Q: The target is CbiX3 protein from Candidatus Methanoplasma termitum, possibly one domain of it. Its sequence is MKKGIMIIGHGSRYNYNKWVMEEQKKRLEGKGFRNVYIGFNETTYPLVEDVLEDMVKDGIDHVVAIPFFIACGLHIMRDIPEKLGMPHGANKASVKKKGKNIFIELW
The binder is a nanobody, and the starting parent sequence is QVQLVESGGGLVQPRGSLRLSCAASGFTSGITVISWYRQAPGKEREMVSTILVRSGISNYSDSVKGRFTISRDNAKNTVYLHMNSLKPEDTAVYYCNAIYGDDEPWGQGTQVTVSS

Folding the sequences together gives this model.
Amino acid sequence: MKKGIMIIGHGSRYNYNKWVMEEQKKRLEGKGFRNVYIGFNETTYPLVEDVLEDMVKDGIDHVVAIPFFIACGLHIMRDIPEKLGMPHGANKASVKKKGKNIFIELW
Amino acid sequence: QVQLVESGGGLVQPRGSLRLSCAASGFTSGITVISWYRQAPGKEREMVSTILVRSGISNYSDSVKGRFTISRDNAKNTVYLHMNSLKPEDTAVYYCNAIYGDDEPWGQGTQVTVSS
Repeated sequence: MKKGIMIIGHGSRYNYNKWVMEEQKKRLEGKGFRNVYIGFNETTYPLVEDVLEDMVKDGIDHVVAIPFFIACGLHIMRDIPEKLGMPHGANKASVKKKGKNIFIELW
Repeated sequence: QVQLVESGGGLVQPRGSLRLSCAASGFTSGITVISWYRQAPGKEREMVSTILVRSGISNYSDSVKGRFTISRDNAKNTVYLHMNSLKPEDTAVYYCNAIYGDDEPWGQGTQVTVSS
């Protein structure tokens, strides 16, 4: 089982959100976590659904998806499961992506 | 807004065991990672072990792998470091640290002394 972390930012037109997420990735890597990816819910690239595909291509079969703490509302929490192919309301699921079964934990 | 308090340190014989606790208080729902670091006299602070608090995925430095175990009790907002097969080289002040949004608070530390 190859584990990966997707940290999820709230997309905006300002590049500072992307830069902040890159700093969070570095903090996690400095603590020994490998396979850390950054995705955004909308607007800012890369989008979470595209990042999930990249993770599958990299051989990740267990994804921990973590919304980065910004003032995120319930609307974003509802949109993320659908974009990841998870059942409505689920915070854990096995999903099929690009012909592969992967396990997703959404925080 | 998040406070970390370590406990459980003390004097122990070589090959002995200790359990350290890192109790978190305040707005703890925003904590993503808790880590243990240690600092021996005259040395730089070094990472010992770290845990993603909600998933339990954890990492260890090479120097402690196989001897130390990190675990969590989310109901108590507490992370433990179970230290086994202790060596004099493990003597240090042990600190817990958290990632809390863009902040990274530290505890005050707890002394572990492994004597011959």
Residues are numbered sequentially along each chain as shown.

A: Every structure and every effect discussed here is computed; none comes from a binding measurement.

Q: Take Thr32→Asn with Val33→Ile, both in CDR1. Thr32 packs against the target's Trp107, and Val33 against its Lys31 and Phe33. Does this variant weaken or strengthen the association of the binder with the target?

A: Weakens it, by a wide predicted margin, so the parent sequence stays. The model finds no reliable placement for the changed binder. Asn is more polar than Thr, which probably suits Trp107 poorly, but the pair cannot be separated.

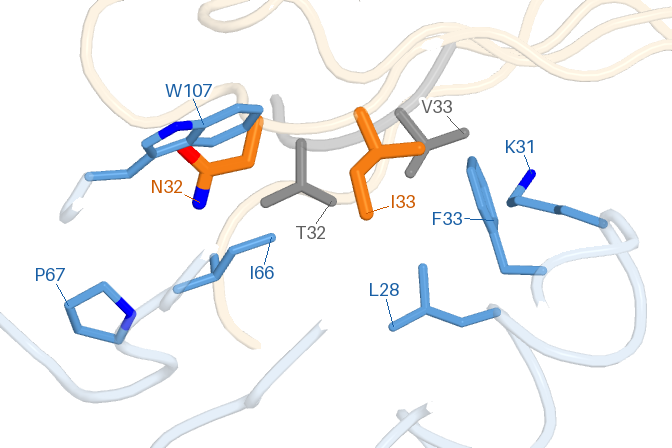
Thr32→Asn and Val33→Ile near the target's Lys31, Phe33 and Trp107, with the old side chains gray, the new ones orange and the target's residues blue. These views use one predicted model apiece and draw its polar contacts as dashes; the text follows the consensus of the predictions, so the two can differ.

Q: Now CDR3: Ile99→Trp with Asp103→Glu. Ile99 packs on the target's Arg27 and Lys31, while Asp103 hydrogen-bonds to Arg27 through its backbone. Does this raise, lower, or preserve binding?

A: Lowers it, with a large predicted loss, and the parent sequence is kept. No dependable pose emerges. Trp is much bulkier than Ile and may not fit, though Glu103 could share the blame.

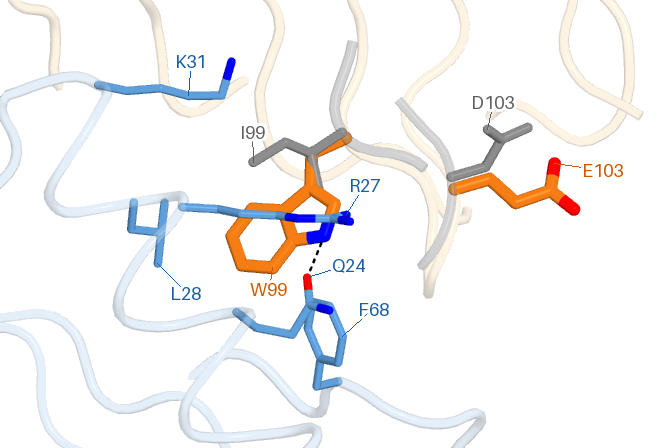
Ile99→Trp and Asp103→Glu near the target's Arg27 and Lys31.

Q: In CDR2, consider Ser55→Lys with Asn59→Asp. Ser55 only grazes the target's Val64, Glu105 and Trp107. The Asn59 side chain hydrogen-bonds to the backbone of Gly32 and packs on Gly32 and Phe33. Positive, negative, or null for affinity?

A: Negative, most likely, and strongly so in the predictions; neither replacement is adopted. The binding arrangement is no longer predicted with confidence. Each replacement puts a charge where the parent has a neutral side chain, which may be the trouble.

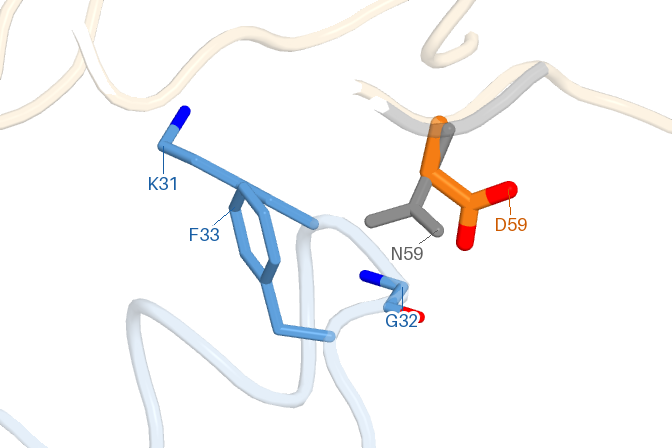
Asn59→Asp near the target's Lys31, Gly32 and Phe33.

Q: Next, Thr32→Ile with Ile99→Met. Thr32 still packs on the target's Trp107, and Ile99 on Arg27 and Lys31. Does this variant bind the target less well than the parent sequence?

A: No, it is predicted to bind better, and both replacements are carried forward. Ile32 packs on the target's Phe68 as well as Trp107. Met99 now reaches Arg27, Leu28 and Phe68. Hydrogen bonds from Ser35 and Tyr37 to Lys31 disappear, yet the added nonpolar contact with Phe68 probably outweighs them.

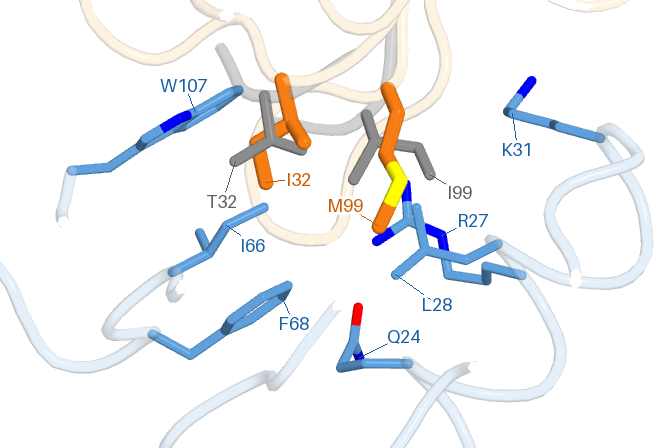
Thr32→Ile and Ile99→Met near the target's Arg27, Leu28, Phe68 and Trp107.

Q: With Ile32 and Met99 in place, try Leu52→Phe in CDR2 with Asp103→Glu. Leu52 packs on the target's Ile5, Phe33, Val64 and Trp107; Asp103 keeps its backbone bond to Arg27. Weaker or stronger association?

A: Weaker, by a large predicted step, so Leu52 and Asp103 remain. The model no longer settles on a pose. The contacts don't show which replacement is responsible.

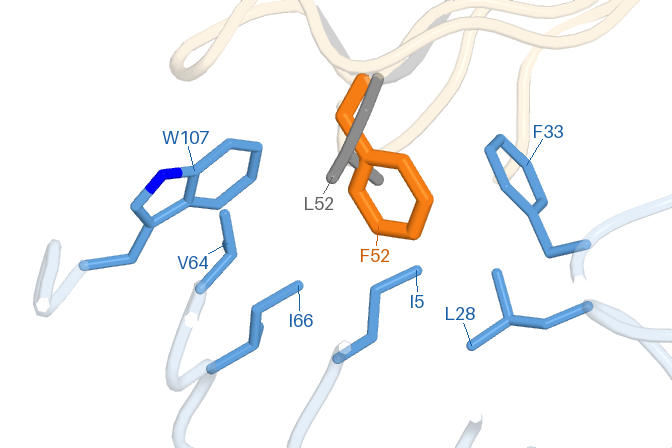
Leu52→Phe near the target's Ile5, Phe33, Val64 and Trp107.

Q: What of Leu52→Phe with Ser58→Thr instead? Leu52 has the same four neighbors, and Ser58 has no steady contact with the target. Does binding rise, fall, or hold?

A: It falls, again far below the parent sequence in the predictions, and neither replacement is kept. No trustworthy interface is modelled. Since Ser58 makes no steady contact and Phe is, like Leu, nonpolar, the contacts leave this result unexplained.

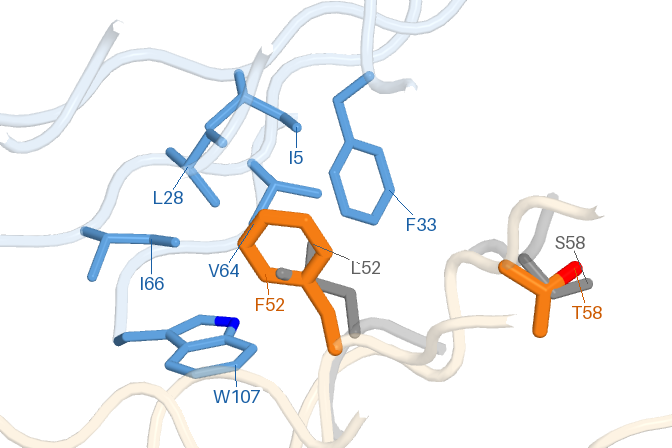
Leu52→Phe, from the variant with Ser58→Thr, near the target's Ile5, Phe33, Val64 and Trp107.

Q: Consider Ser35→Ile in CDR1 with Glu104→Pro in CDR3. Ser35 now only brushes the target's Lys31, while Glu104 forms salt bridges with Arg27 and Lys31. How would you rate the pair for affinity?

A: Negative, most likely, with a large predicted drop; the parent sequence is unchanged. The modelled interface cannot be relied on. Pro104 has no charge to pair with the two basic residues, a likely contributor, though Ile35 is not cleared.

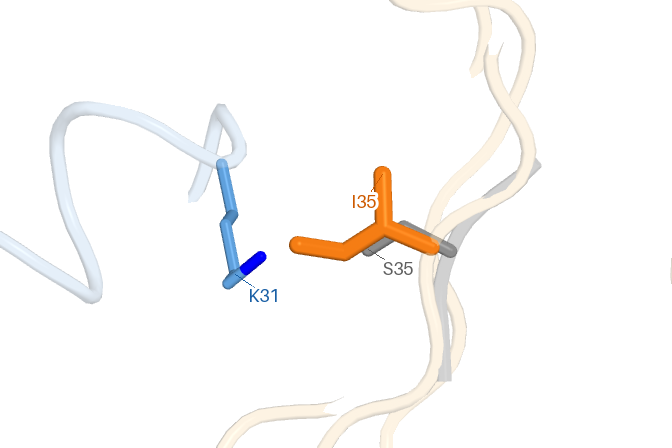
Ser35→Ile near the target's Lys31, with the variant laid onto the earlier design's pose.

Q: Now Gly56→Asp in CDR2 with Glu104→Asp. Gly56 has no steady contact with the target; Glu104 holds its salt bridges to Arg27 and Lys31. Does this variant bind less well than the parent sequence?

A: No, better, according to the predictions, and both replacements join the parent sequence. Asp56 gains a backbone hydrogen bond to the target's Lys3, and Asp104 keeps both salt bridges. Ser55 now packs on Trp107 and Ile57 on Ile5, while Leu52 loses Val64. Keeping a negative charge at 104 probably preserves the pairing there; the gain itself can't be assigned to one replacement.

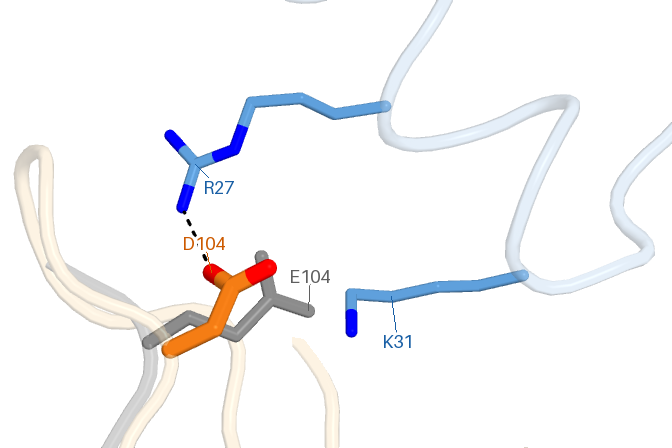
Glu104→Asp near the target's Arg27 and Lys31.

Q: Staying in CDR3, take Tyr100→Val with Asp103→Gly. Tyr100 just grazes the target's Arg27, and Asp103 bonds to Arg27 through its backbone. Does this weaken or strengthen the association?

A: Neither: the variant is predicted to be about equal to the parent sequence, which is retained. Val100 gains a backbone hydrogen bond to Arg27, Gly103 keeps the one already there, and Ser55 loses its packing on Trp107. Because residue 103 bonds through its backbone, losing its side chain may cost little.

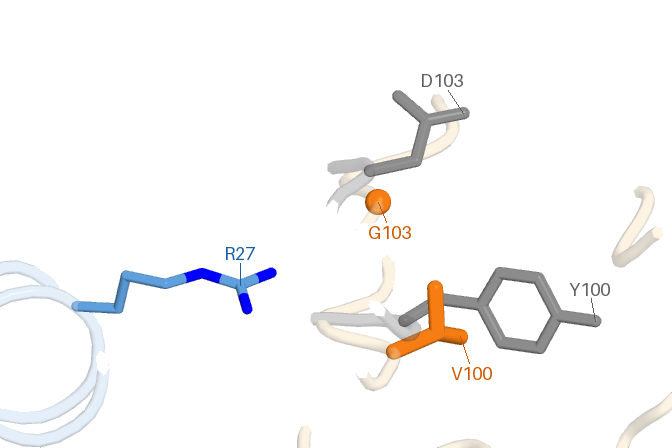
Tyr100→Val and Asp103→Gly near the target's Arg27.

Q: Leu52→Phe again, this time with Asp102→Leu in CDR3. Leu52 packs on the target's Ile5, Phe33 and Trp107, and Asp102 barely meets Arg27. Raised, lowered, or preserved binding?

A: Raised, in the predictions, and both replacements are carried forward. Phe52 keeps its three neighbors and adds Leu28 and Ile66, while Leu102 makes only light contact with Val20, Gln24 and Arg27. Ser35 and Tyr37 hydrogen-bond to Lys31, and Met47 packs on it. In exchange, Val33 loses Phe33 and Asp104 loses its salt bridge to Lys31, keeping the one to Arg27. The larger aromatic ring probably covers more of the nonpolar surface, but Leu102 may also matter.

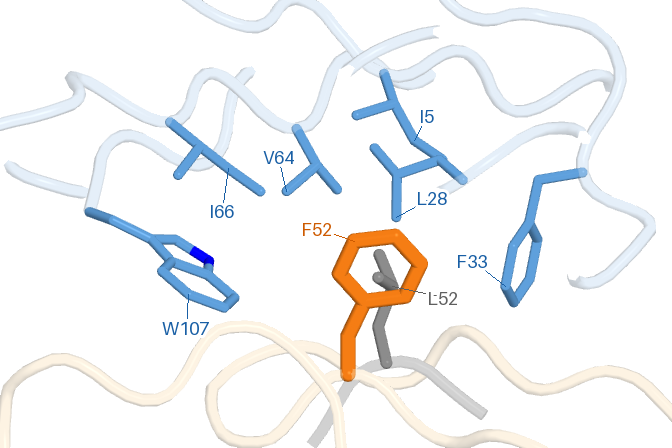
Leu52→Phe near the target's Ile5, Leu28, Phe33, Ile66 and Trp107.

Q: What if Phe52→Leu is paired with Asn97→Asp? Phe52 packs on the target's Ile5, Leu28, Phe33, Ile66 and Trp107, and Asn97 hydrogen-bonds to Lys31. Is that positive, negative, or null for affinity?

A: Negative, most likely: the variant is predicted to be plainly worse, and the parent sequence keeps Phe52 and Asn97. Leu52 loses Leu28 and Ile66. Asp97 does form a salt bridge with Lys31, and Val33 regains Phe33, but Tyr37, Met47 and Asn59 each lose a contact with Lys31. The smaller side chain at 52 is a plausible cause, not an isolated one.

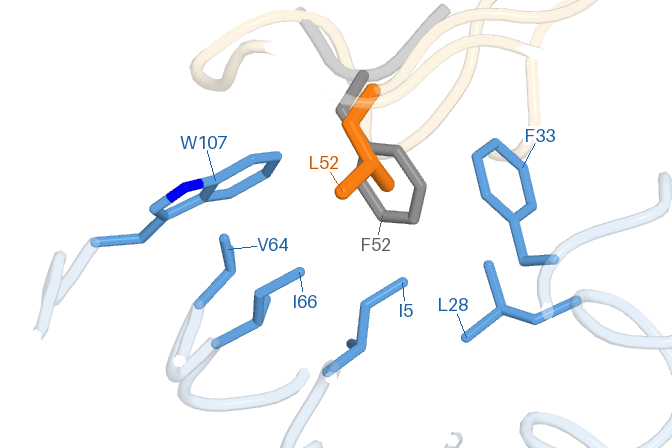
Phe52→Leu near the target's Ile5, Leu28, Phe33, Ile66 and Trp107.

Q: Consider Ser35→Gln with Asp104→Asn. Ser35 hydrogen-bonds to the target's Lys31, and Asp104 forms a salt bridge with Arg27. Does this variant bind less well than the parent sequence?

A: Yes, much less well by prediction, so neither replacement is taken up. The computed pose is unreliable. Asn104 is neutral and cannot keep the salt bridge, which probably hurts; the larger Gln35 may hurt too.

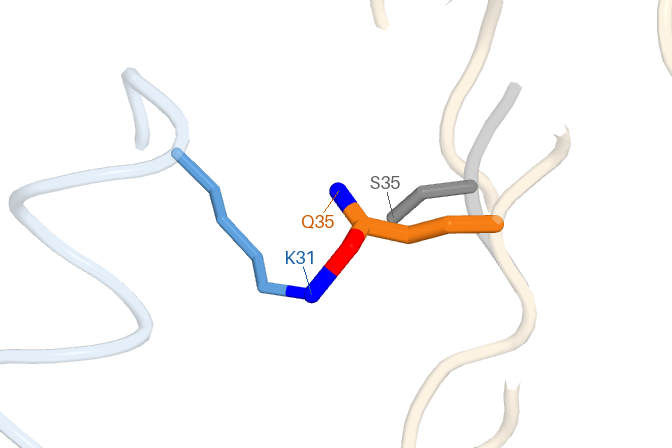
Ser35→Gln near the target's Lys31.

Q: Next, Ile32→Asn with Thr50→Val. Ile32 packs on the target's Ile66, Phe68 and Trp107; Thr50 packs on Lys31 and Phe33. Is the association weaker or stronger?

A: Weaker, and the predicted loss is large; Ile32 and Thr50 stay. The model can't place the variant with confidence. A polar Asn facing three nonpolar target residues is a likely cause, although Val50 remains a possible one.

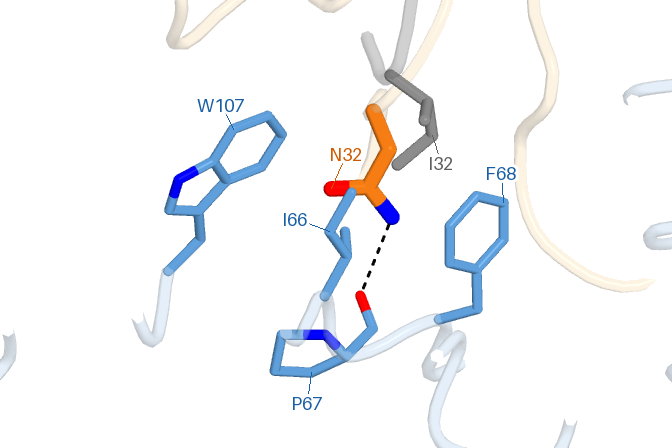
Ile32→Asn near the target's Ile66, Phe68 and Trp107.

Q: In CDR2, Val53→Thr comes with Asn59→Gly. Val53 packs on the target's Trp107. The Asn59 side chain hydrogen-bonds to the backbone of Lys31 and Gly32 and packs on Gly32 and Phe33. Does binding rise, fall, or hold?

A: It falls: plainly worse in the predictions, with the parent sequence retained. Thr53 scarcely meets Trp107, and Gly59 has only a faint contact with Phe33. Gly has no side chain to make the Asn59 bonds, so their loss probably contributes.

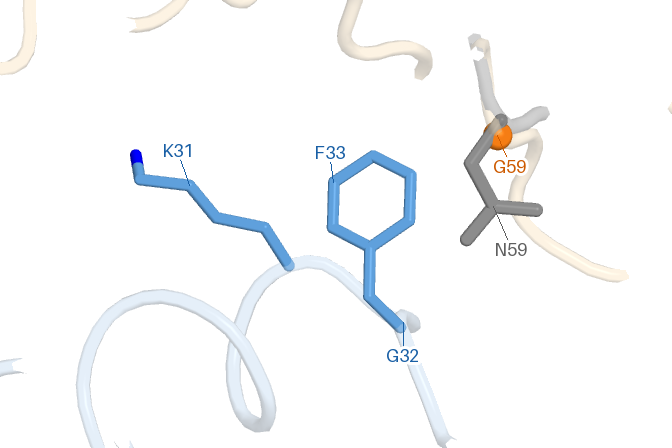
Asn59→Gly near the target's Lys31, Gly32 and Phe33.

Q: Now Ser55→Arg with Leu102→Gly. Ser55 packs on the target's Val64 and Trp107 and hydrogen-bonds to Glu105 and Trp107, while Leu102 lightly touches Val20, Gln24 and Arg27. How does the pair rate for affinity?

A: Negative, most likely, and by a large predicted margin; both parent residues remain. No credible pose survives. Arg is far larger than Ser and may not fit at 55, even with the acidic Glu105 nearby.

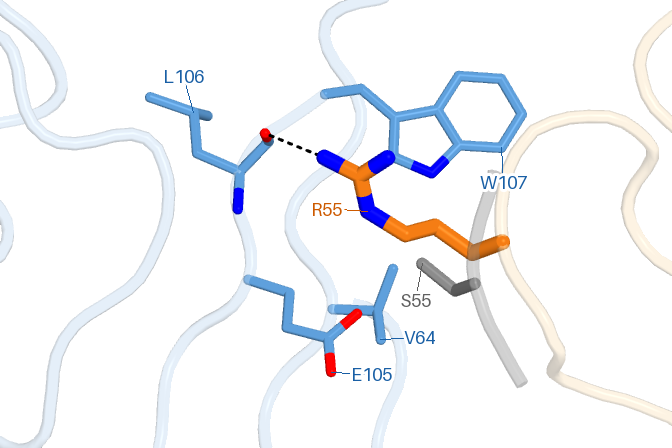
Ser55→Arg near the target's Val64, Glu105 and Trp107.

Q: Take Thr50→Glu with Gly101→His. Thr50 packs on the target's Lys31 and Phe33, and Gly101 makes a backbone hydrogen bond to Arg27. Does this variant bind less well than the parent sequence?

A: Yes, far less well in the predictions, so the parent sequence stands. Its placement on the target is uncertain. Glu50 might have been expected to attract Lys31, so charge alone doesn't explain the result; the bulk of His101 is one possible reason.

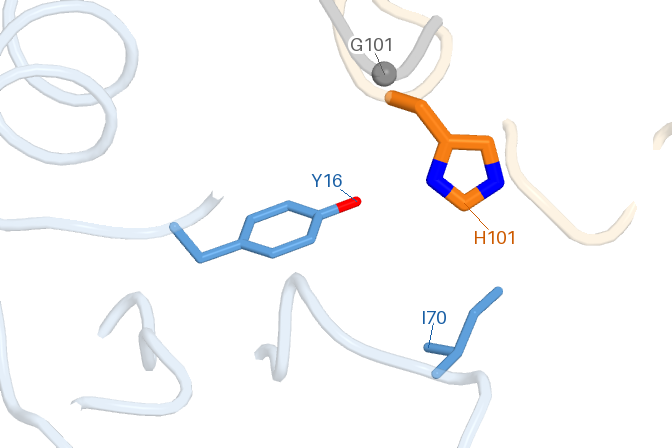
Gly101→His near the target's Tyr16 and Ile70.

Q: And Thr50→Trp with Asp104→Thr? Thr50 has the same two neighbors, and Asp104 holds its salt bridge with the target's Arg27. Does this weaken or strengthen the association?

A: It weakens it, with another large predicted loss, and neither replacement is kept. The variant has no well-defined modelled interface. Thr104 lacks the charge needed to pair with Arg27, a probable contributor alongside the much bulkier Trp50.

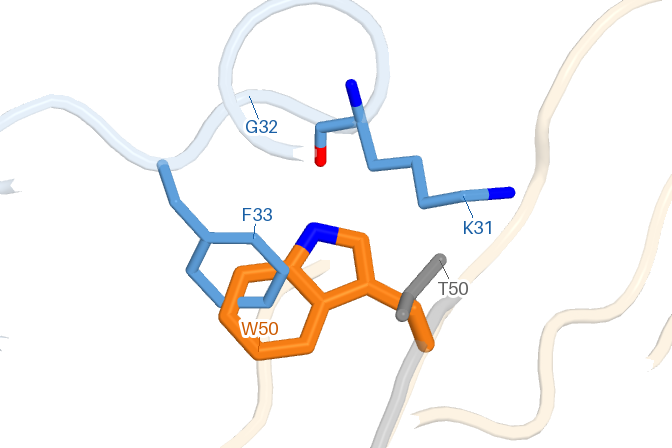
Thr50→Trp near the target's Lys31 and Phe33, with the variant laid onto the earlier design's pose.

Q: Consider Ile32→Thr with Asp56→Gly. Ile32 packs on the target's Ile66, Phe68 and Trp107, and Asp56 makes a backbone hydrogen bond to Lys3. Raised, lowered, or preserved binding?

A: Lowered, to far below the parent sequence in the predictions, which keeps Ile32 and Asp56. Neither Thr32 nor Gly56 makes a steady contact. Met99 gains Lys31, but Phe52 and Val53 lose Trp107, and Ser55 loses Val64. The smaller, more polar Thr32 probably gives up nonpolar contact, though the share due to Gly56 is unknown.

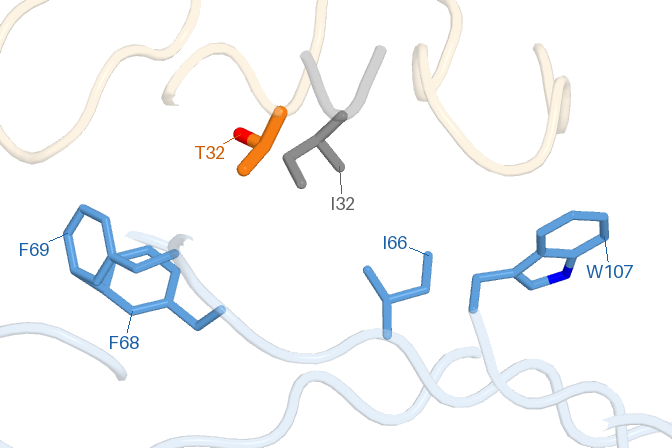
Ile32→Thr near the target's Ile66, Phe68 and Trp107.

Q: Which design ranks best overall?

A: The parent sequence as it now stands, with Thr32→Ile, Leu52→Phe, Gly56→Asp, Ile99→Met, Asp102→Leu and Glu104→Asp. It is predicted to be far better than the start, with a confidently modelled interface: QVQLVESGGGLVQPRGSLRLSCAASGFTSGIIVISWYRQAPGKEREMVSTIFVRSDISNYSDSVKGRFTISRDNAKNTVYLHMNSLKPEDTAVYYCNAMYGLDDPWGQGTQVTVSS

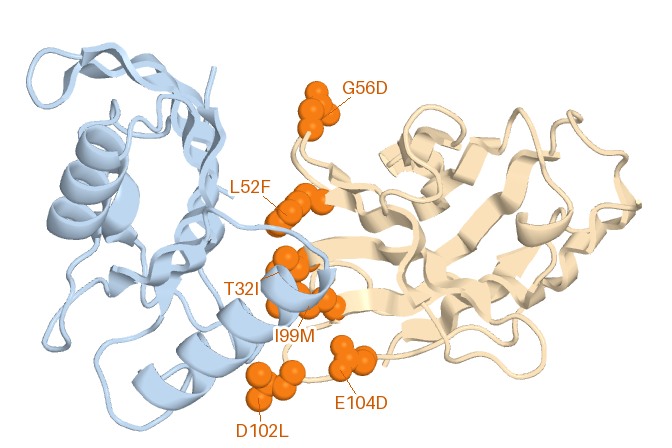
The whole final complex, with the target pale blue, the binder pale orange and the side chains that differ from the start shown as orange spheres.

Q: What does this target want from a binder?

A: The predictions favor nonpolar side chains over the target's greasy patch: Ile at 32, facing Ile66, Phe68 and Trp107, and Phe at 52, reaching from Ile5 to Trp107. Phe52 did poorly in two earlier pairings, so its value may depend on its surroundings. Met99 suits the area around Leu28 and Phe68, where Trp appeared in a failed pair.

Beside the basic Arg27 and Lys31, position 104 favors an acid: Glu and Asp both serve, while every variant with Pro, Asn or Thr there falls far behind. Asn59 appears valuable for its side-chain bonds to the target's backbone at Lys31 and Gly32. Small residues look safest at 35, 50, 55 and 101, since bulkier replacements there all sit in losing pairs. Position 103 bonds through its backbone and tolerates Gly, at least alongside Val100.

So avoid polar residues at 32, loss of charge at 104, and Lys or Arg at 55. These remain leanings, because every variant changes two residues at once and no single replacement is tested alone.